Side-chain changes in a minibinder against a rice BAH domain

The binder covers a surface of loops, strands and helices on the BAH domain of DNA (cytosine-5)-methyltransferase 1A from Oryza sativa subsp. japonica. Here a hydrophobic patch lies among exposed backbone groups and charged side chains. The 90-residue binder meets it mainly through helix 2.

Target sequence: LSISVGATVTTEDDSGETIMCFVEYMYEKLDGKNMIHGIILQEGSQTVLGNAANDREVFLTNDCLEFEASDIKELVTVNIQSLPWGHKYRKENSEAKRIEKAKAEERKRKGLPVEYICKSLYWPEKGGFFSLP

Starting binder sequence: SPLVAALKKILRRYGPDPEFREMLKDSKEVFLEHLEDFDASDEAIKIAEQIFSVLFKTQDVILADPNNEKEIEKYFAEFERLYNKLLKLI

Predicted structure:
Amino acid sequence: LSISVGATVTTEDDSGETIMCFVEYMYEKLDGKNMIHGIILQEGSQTVLGNAANDREVFLTNDCLEFEASDIKELVTVNIQSLPWGHKYRKENSEAKRIEKAKAEERKRKGLPVEYICKSLYWPEKGGFFSLP
Amino acid sequence: SPLVAALKKILRRYGPDPEFREMLKDSKEVFLEHLEDFDASDEAIKIAEQIFSVLFKTQDVILADPNNEKEIEKYFAEFERLYNKLLKLI
Repeated sequence: LSISVGATVTTEDDSGETIMCFVEYMYEKLDGKNMIHGIILQEGSQTVLGNAANDREVFLTNDCLEFEASDIKELVTVNIQSLPWGHKYRKENSEAKRIEKAKAEERKRKGLPVEYICKSLYWPEKGGFFSLP
Repeated sequence: SPLVAALKKILRRYGPDPEFREMLKDSKEVFLEHLEDFDASDEAIKIAEQIFSVLFKTQDVILADPNNEKEIEKYFAEFERLYNKLLKLI
């Protein structure tokens, strides 16, 4: 499995829960093990959004995780959305949202892997969202 | 509810920080966008707007006097009422 900086991957914690991480940097320990420093991505249902969350949307957090590259379970696609976002642009963005939803439904029907979107930051300690830089 | 208890701790911890206001503004935009995408009713949207208005006012009270427990708890109670009402609509 070939992994580069900027990829998004999954791993598991000690309890078997899946953790999704953006690969910020990689390094080799003195014992030769390849390590990943990942920024944790959080699914919307685990934020204050709850039931209203889009199950394909993930949020970059300020939490990080270090793990061995050998513990990577899979690569995932996360598309960073740079369009104006938020409720105030709902009318301007409605066509783009319709197209993205149709693409996601087509992928699901074909049995293809989910492609995630990332539109904002989530700060778990503060329970809130920020604009992406 | 566990979410309400968590939010009370967050507001007390970070409410004195003026930068927390920018996070609340962004959170309002994210939250309303998701309710619209969820096809939430006009009533749910209005309640969500009221929730954020209460959160802004709570921060104002905390910034003015973080020891004003009576007023802070008044706004926490109003937030809890509105949030529980919203949950029934989504």

All structures and outcomes here are computed, and none has been checked by experiment. Each design is compared with the parent sequence, meaning the best so far, and changed positions always belong to the binder.

What follows from E to Q at position 33 and H to I at position 34, both in helix 2?

Prediction: Predicted affinity is lower. In the parent sequence, E33 forms salt bridges with target K97 and K119, and H34 hydrogen-bonds to target E57. The new design cannot be placed reliably, so losing these polar links is only a plausible cause.

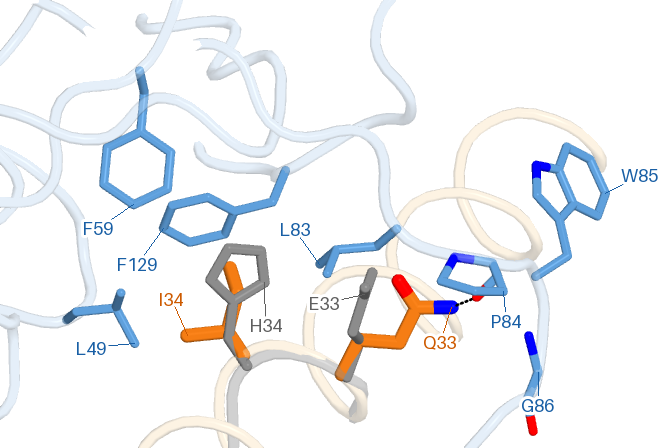
E to Q at position 33 and H to I at position 34, with the old binder overlaid on the new pose, old side chains gray, new ones orange, and target residues including L49, W85 and F129 blue. Throughout, dashed lines are the polar contacts of just the one model drawn; some don't hold up in repeat predictions, and the text doesn't count them.

How does M to I at position 23, in helix 2, fare?

Prediction: This design has lower predicted affinity. Methionine rests against target K126, G128 and F130, but the isoleucine design has no dependable pose from which to read a cause.

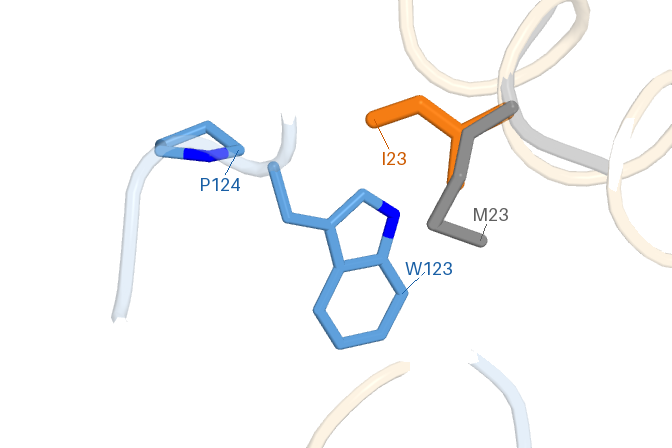
M to I at position 23, with the old binder overlaid on the new pose, near target W123 and P124.

What does F to K at position 38, at the end of helix 2, do?

Prediction: Predicted affinity is higher, and K38 is carried forward. Phenylalanine lies against target A52, whereas lysine hydrogen-bonds to the backbone of target N51 and A53. A flexible donor probably suits this loop's exposed carbonyls better than a nonpolar ring.

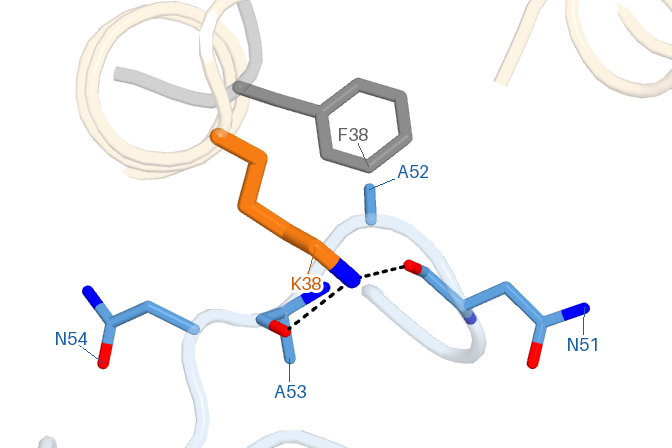
F to K at position 38, beside target N51 through N54.

What about Y to H at position 14, in helix 1, with V to I at position 30, in helix 2?

Prediction: The pair gives far lower predicted affinity. Y14 originally touches target K126, and V30 sits among target L49, F59, W85 and F129. Isoleucine might fit that patch poorly, but the new pose is uncertain and either change could be responsible.

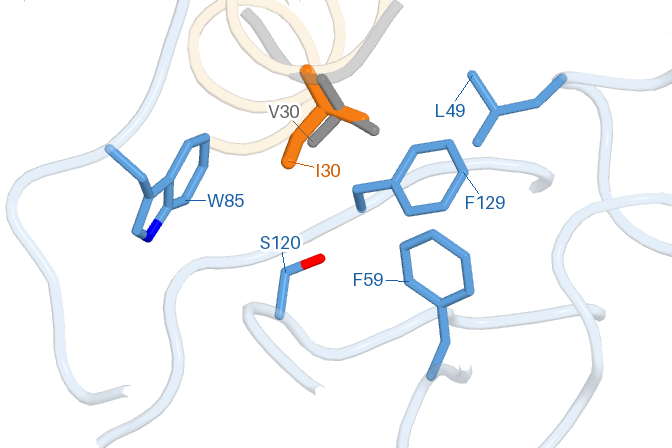
V to I at position 30, among target L49, F59, W85 and F129.

What comes of D to N at position 26, in helix 2, with H to S at position 34?

Prediction: Predicted affinity is higher, and both changes enter the parent sequence. Position 26 stays against target W85 and trades contacts with target F130 and S131 for a hydrogen bond to the F129 backbone. Serine loses histidine's bond to target E57 but bonds to the backbone of A52 and N54. Neither change can be credited alone.

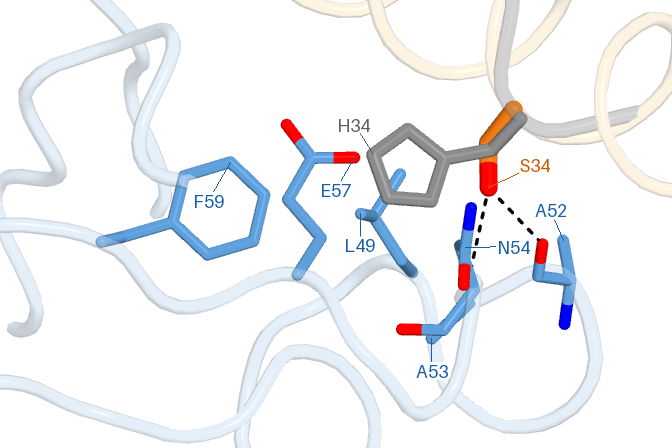
H to S at position 34, near target A52, N54 and E57.

How does N to E at position 26 compare?

Prediction: It lowers predicted affinity. Glutamate still touches target W85 but loses the bond to the F129 backbone. Asparagine's amide can donate a hydrogen bond and a carboxylate cannot, which may explain the preference.

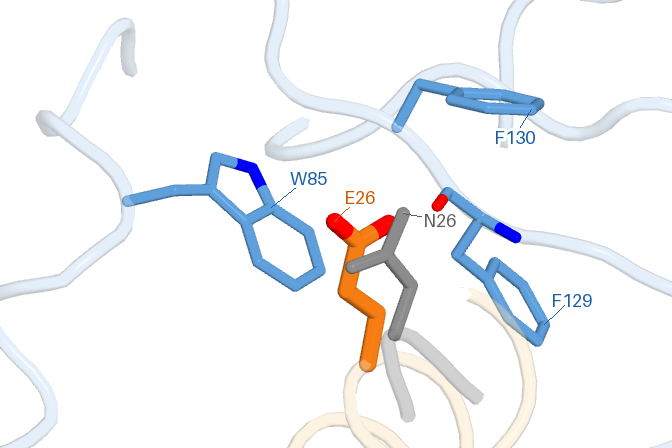
N to E at position 26, beside target W85, F129 and F130.

What happens with V to Q at position 30 and L to H at position 87, in helix 4?

Prediction: Predicted affinity is about the same, so the parent sequence stays. Glutamine keeps valine's hydrophobic neighbors and adds a hydrogen bond to target S120, while histidine bonds to target N51, which leucine only touches. Binder S34 loses its bonds to the target backbone, perhaps offsetting these gains.

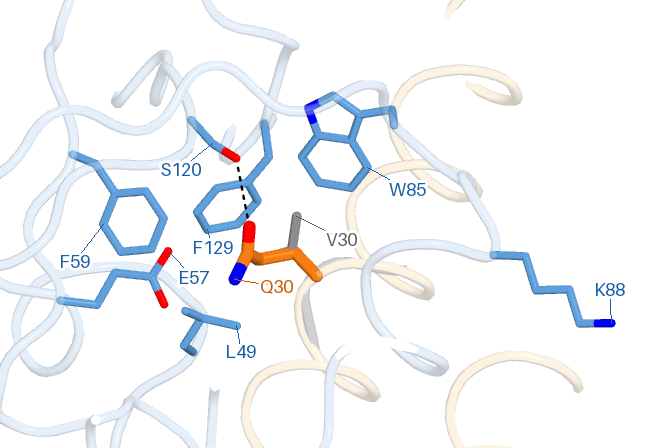
V to Q at position 30, with target L49, W85, S120 and F129.

What if V to I at position 30 accompanies S to V at position 34?

Prediction: Much lower predicted affinity results. Isoleucine loses contact with target F59, and V34 leans on target L49 and A52 without serine's backbone hydrogen bonds. Both designs containing I30 fare badly, which casts suspicion on it, though neither isolates it.

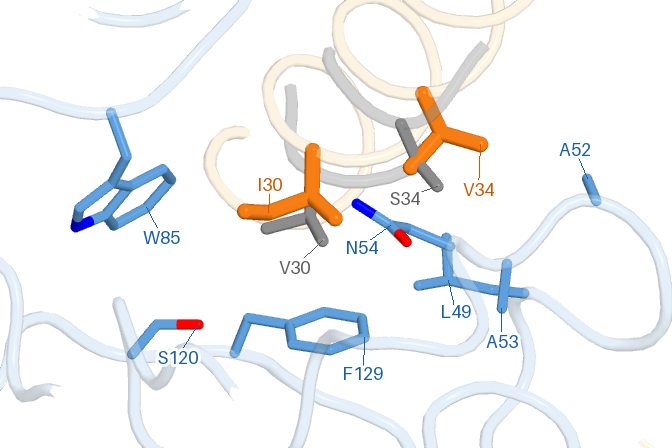
V to I at position 30 and S to V at position 34, near target L49, A52, W85 and F129.

And S to M at position 34 alone?

Prediction: Predicted affinity is far lower. Methionine spreads across target L49, A53, N54, E57 and F59 but gives up the hydrogen bonds to the A52 and N54 backbone. Extra packing apparently cannot replace a polar partner for this loop.

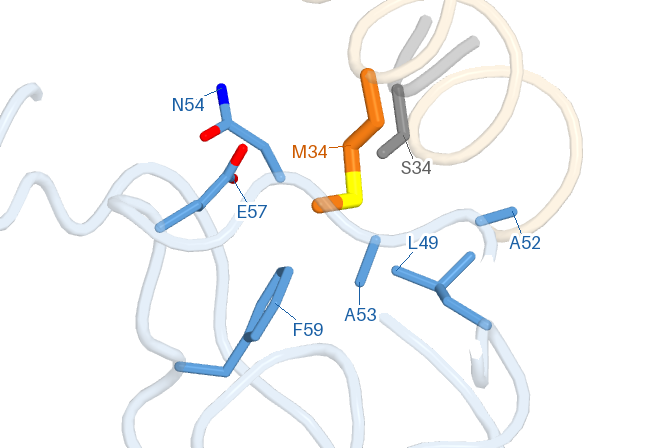
S to M at position 34, among target L49, A53, N54, E57 and F59.

Where do N to G at position 26 and S to N at position 34 lead?

Prediction: They leave predicted affinity essentially unchanged and are not kept. Glycine only grazes target W85 and F129, losing asparagine's hydrogen bond. N34 bonds to target E57 and the N54 backbone, so a gain there may balance a loss at position 26.

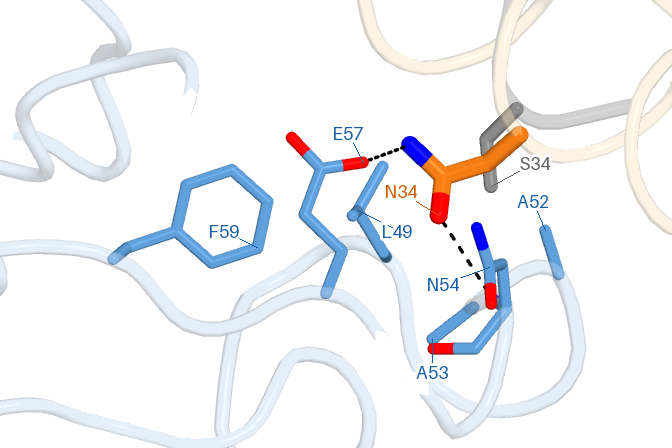
S to N at position 34, beside target A53, N54 and E57.

What is the effect of F to Y at position 20, in helix 2, with S to H at position 34?

Prediction: Predicted affinity is higher, making this the parent sequence. Phenylalanine scarcely reaches target K126, whereas tyrosine lies against it and hydrogen-bonds to its backbone. Histidine, the starting residue, touches the same target residues as methionine but also bonds to target N54 and E57. Either change, or both, may supply the gain.

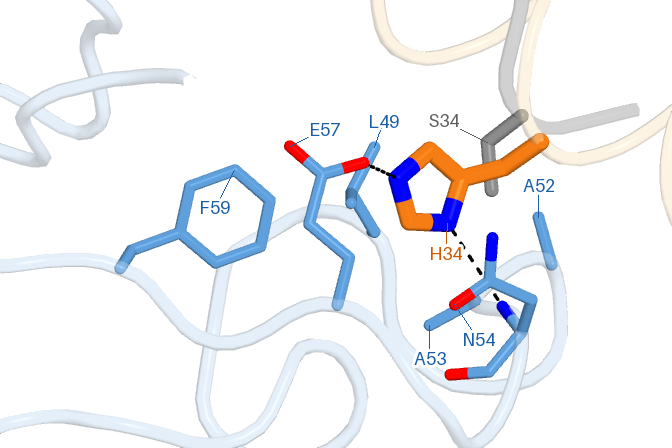
S to H at position 34, among target L49, N54, E57 and F59.

How do L to Y at position 3, in helix 1, and E to Y at position 36, in helix 2, fare?

Prediction: Together they make predicted affinity far lower. Position 3 leaves target V48 for S45, Q46, T47 and G50, and position 36 moves from target R90 to Y89. Binder L7 also loses target V48, suggesting that one or both rings disturb how the helices sit.

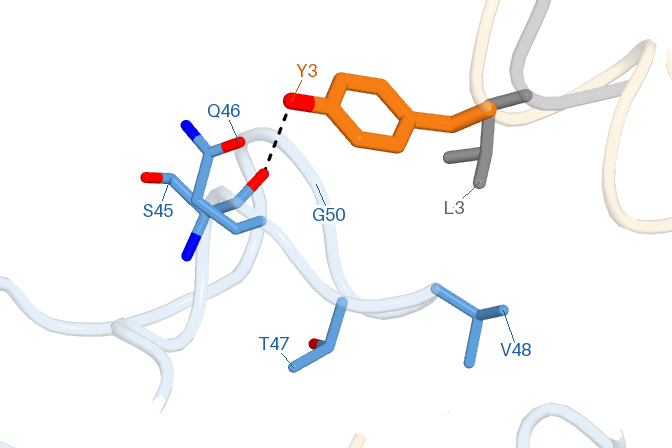
L to Y at position 3, near target S45, Q46, T47, V48 and G50.

What about I to D at position 10 and Y to W at position 14, both in helix 1?

Prediction: Predicted affinity is much lower. Both positions still touch target K126, and tryptophan adds a bond to the target E125 backbone, but binder Y20 loses its bond to target K126. Aspartate forms no salt bridge and may be a poor partner for that lysine's hydrocarbon stem, though tryptophan's bulk could also be responsible.

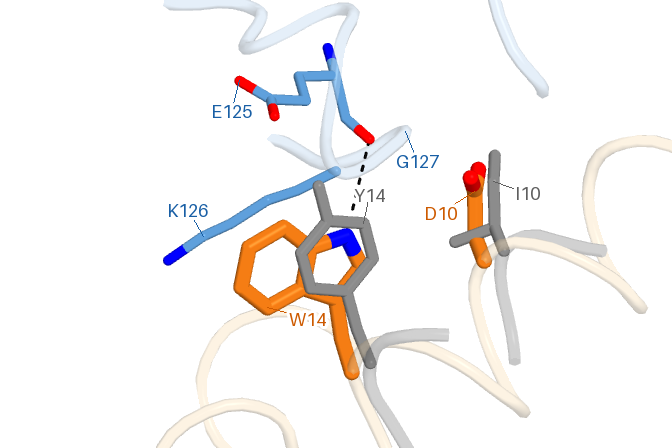
I to D at position 10 and Y to W at position 14, beside target E125, K126 and G127.

What does K to V at position 38 do?

Prediction: Valine gives far lower predicted affinity. It touches target N54 but cannot make lysine's hydrogen bonds to the N51 and A53 backbone. Like the comparison with phenylalanine, this suggests that the loop favors a long donor.

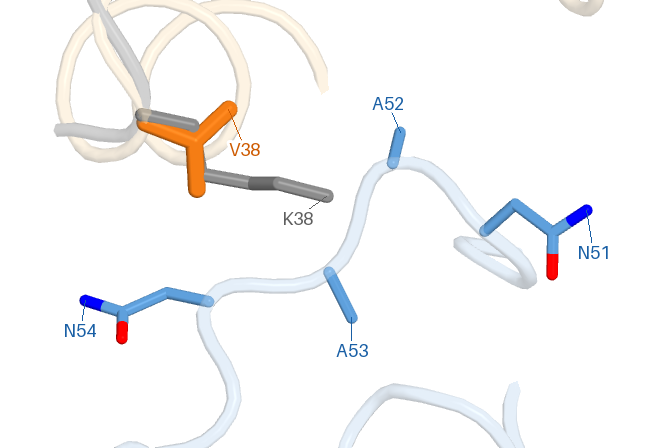
K to V at position 38, beside target N51 through N54.

How does L to I at position 3 compare?

Prediction: Predicted affinity is slightly higher, and I3 is kept. Isoleucine retains the contact with target V48 and adds G50, so its branching may fit the loop a little more closely.

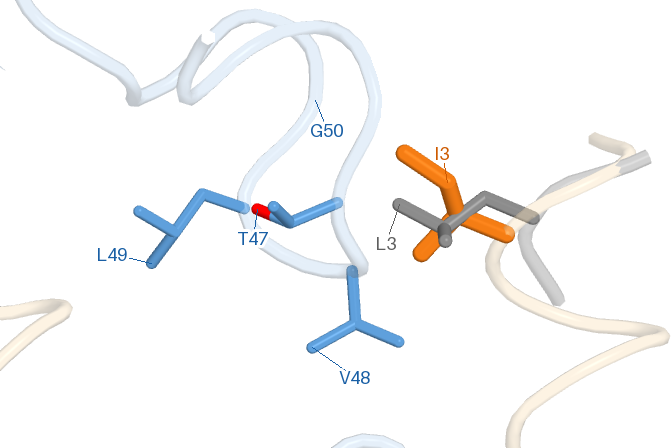
L to I at position 3, near target V48 and G50.

What does M to I at position 23 do in this parent sequence?

Prediction: Predicted affinity hardly moves, and methionine stays. Isoleucine keeps target G128 and F130 but loses W123 and K126. The same change is unfavorable in the starting design, so contacts acquired since may make this position less critical.

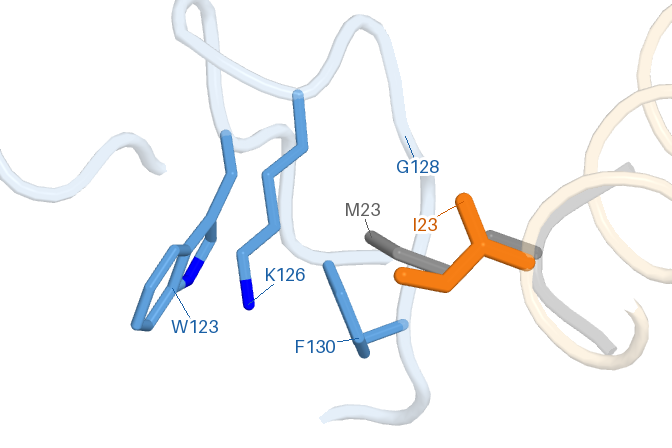
M to I at position 23, with target W123, K126, G128 and F130.

What if M to I at position 23 comes with F to M at position 31, also in helix 2?

Prediction: Predicted affinity is about level, and neither change is kept. I23 touches only target F130, while M31 covers target L49 and A52 as phenylalanine does. An aromatic ring seems dispensable at position 31.

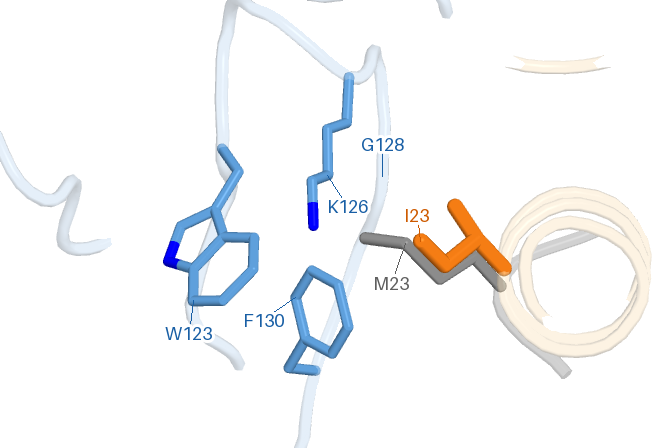
M to I at position 23 in the paired design, near target W123, K126, G128 and F130.

What follows from Y to Q at position 20?

Prediction: Predicted affinity is lower. Both residues hydrogen-bond to the backbone of target K126, so their contacts do not explain the difference. The rigid ring may hold its donor in place more effectively.

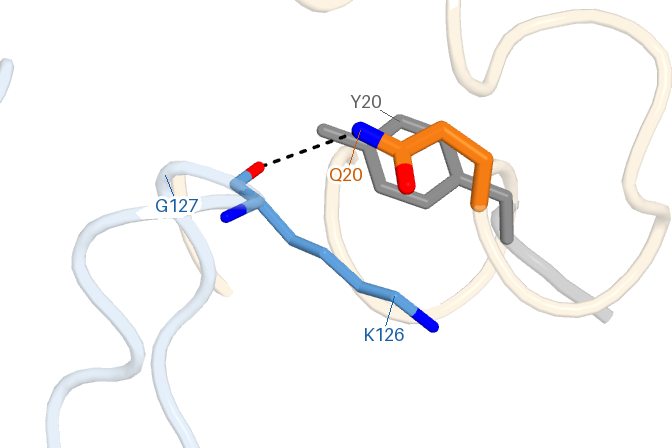
Y to Q at position 20, beside target K126 and G127.

The best design carries L to I at position 3, F to Y at position 20, D to N at position 26 and F to K at position 38. Its predicted affinity is far higher than that of the start, and its interface is modelled with confidence.

Final binder sequence: SPIVAALKKILRRYGPDPEYREMLKNSKEVFLEHLEDKDASDEAIKIAEQIFSVLFKTQDVILADPNNEKEIEKYFAEFERLYNKLLKLI

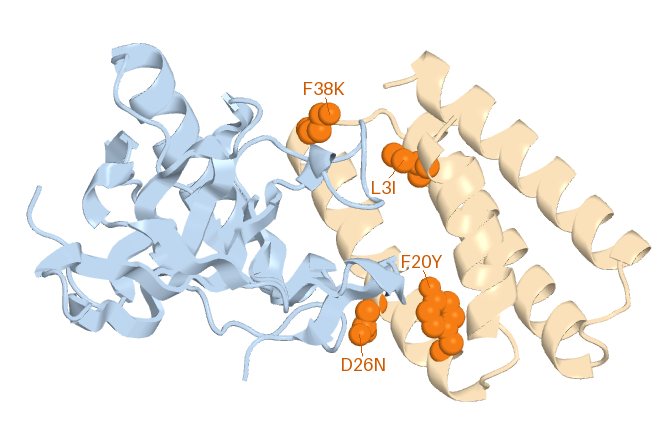
The whole final complex, with the target pale blue, the binder pale orange and side chains that differ from the start as orange spheres.

The predictions favor a helix that covers the target's hydrophobic patch and offers hydrogen bonds to the backbone on either side. Binder V30 sits on target L49, F59, W85 and F129. Around it, the preferred residues are lysine at position 38 for the backbone of target N51 and A53, asparagine at 26 for that of F129, and tyrosine at 20 for that of K126. Position 34 suits a hydrogen-bonding residue such as histidine, with serine and asparagine also workable in the combinations tried. A branched aliphatic residue at position 3 fits target V48 and G50, and binder E29, E33, E36, D37 and D39 pair with the target's lysines and arginines. Positions 23 and 31 tolerate the hydrophobic replacements tried once the other contacts are in place.

The predictions disfavor nonpolar residues at positions 34 and 38, glutamate at 26 and glutamine at 20. Isoleucine at 30, tyrosines at 3 and 36, and aspartate at 10 with tryptophan at 14 also look risky, although that evidence comes only from paired changes.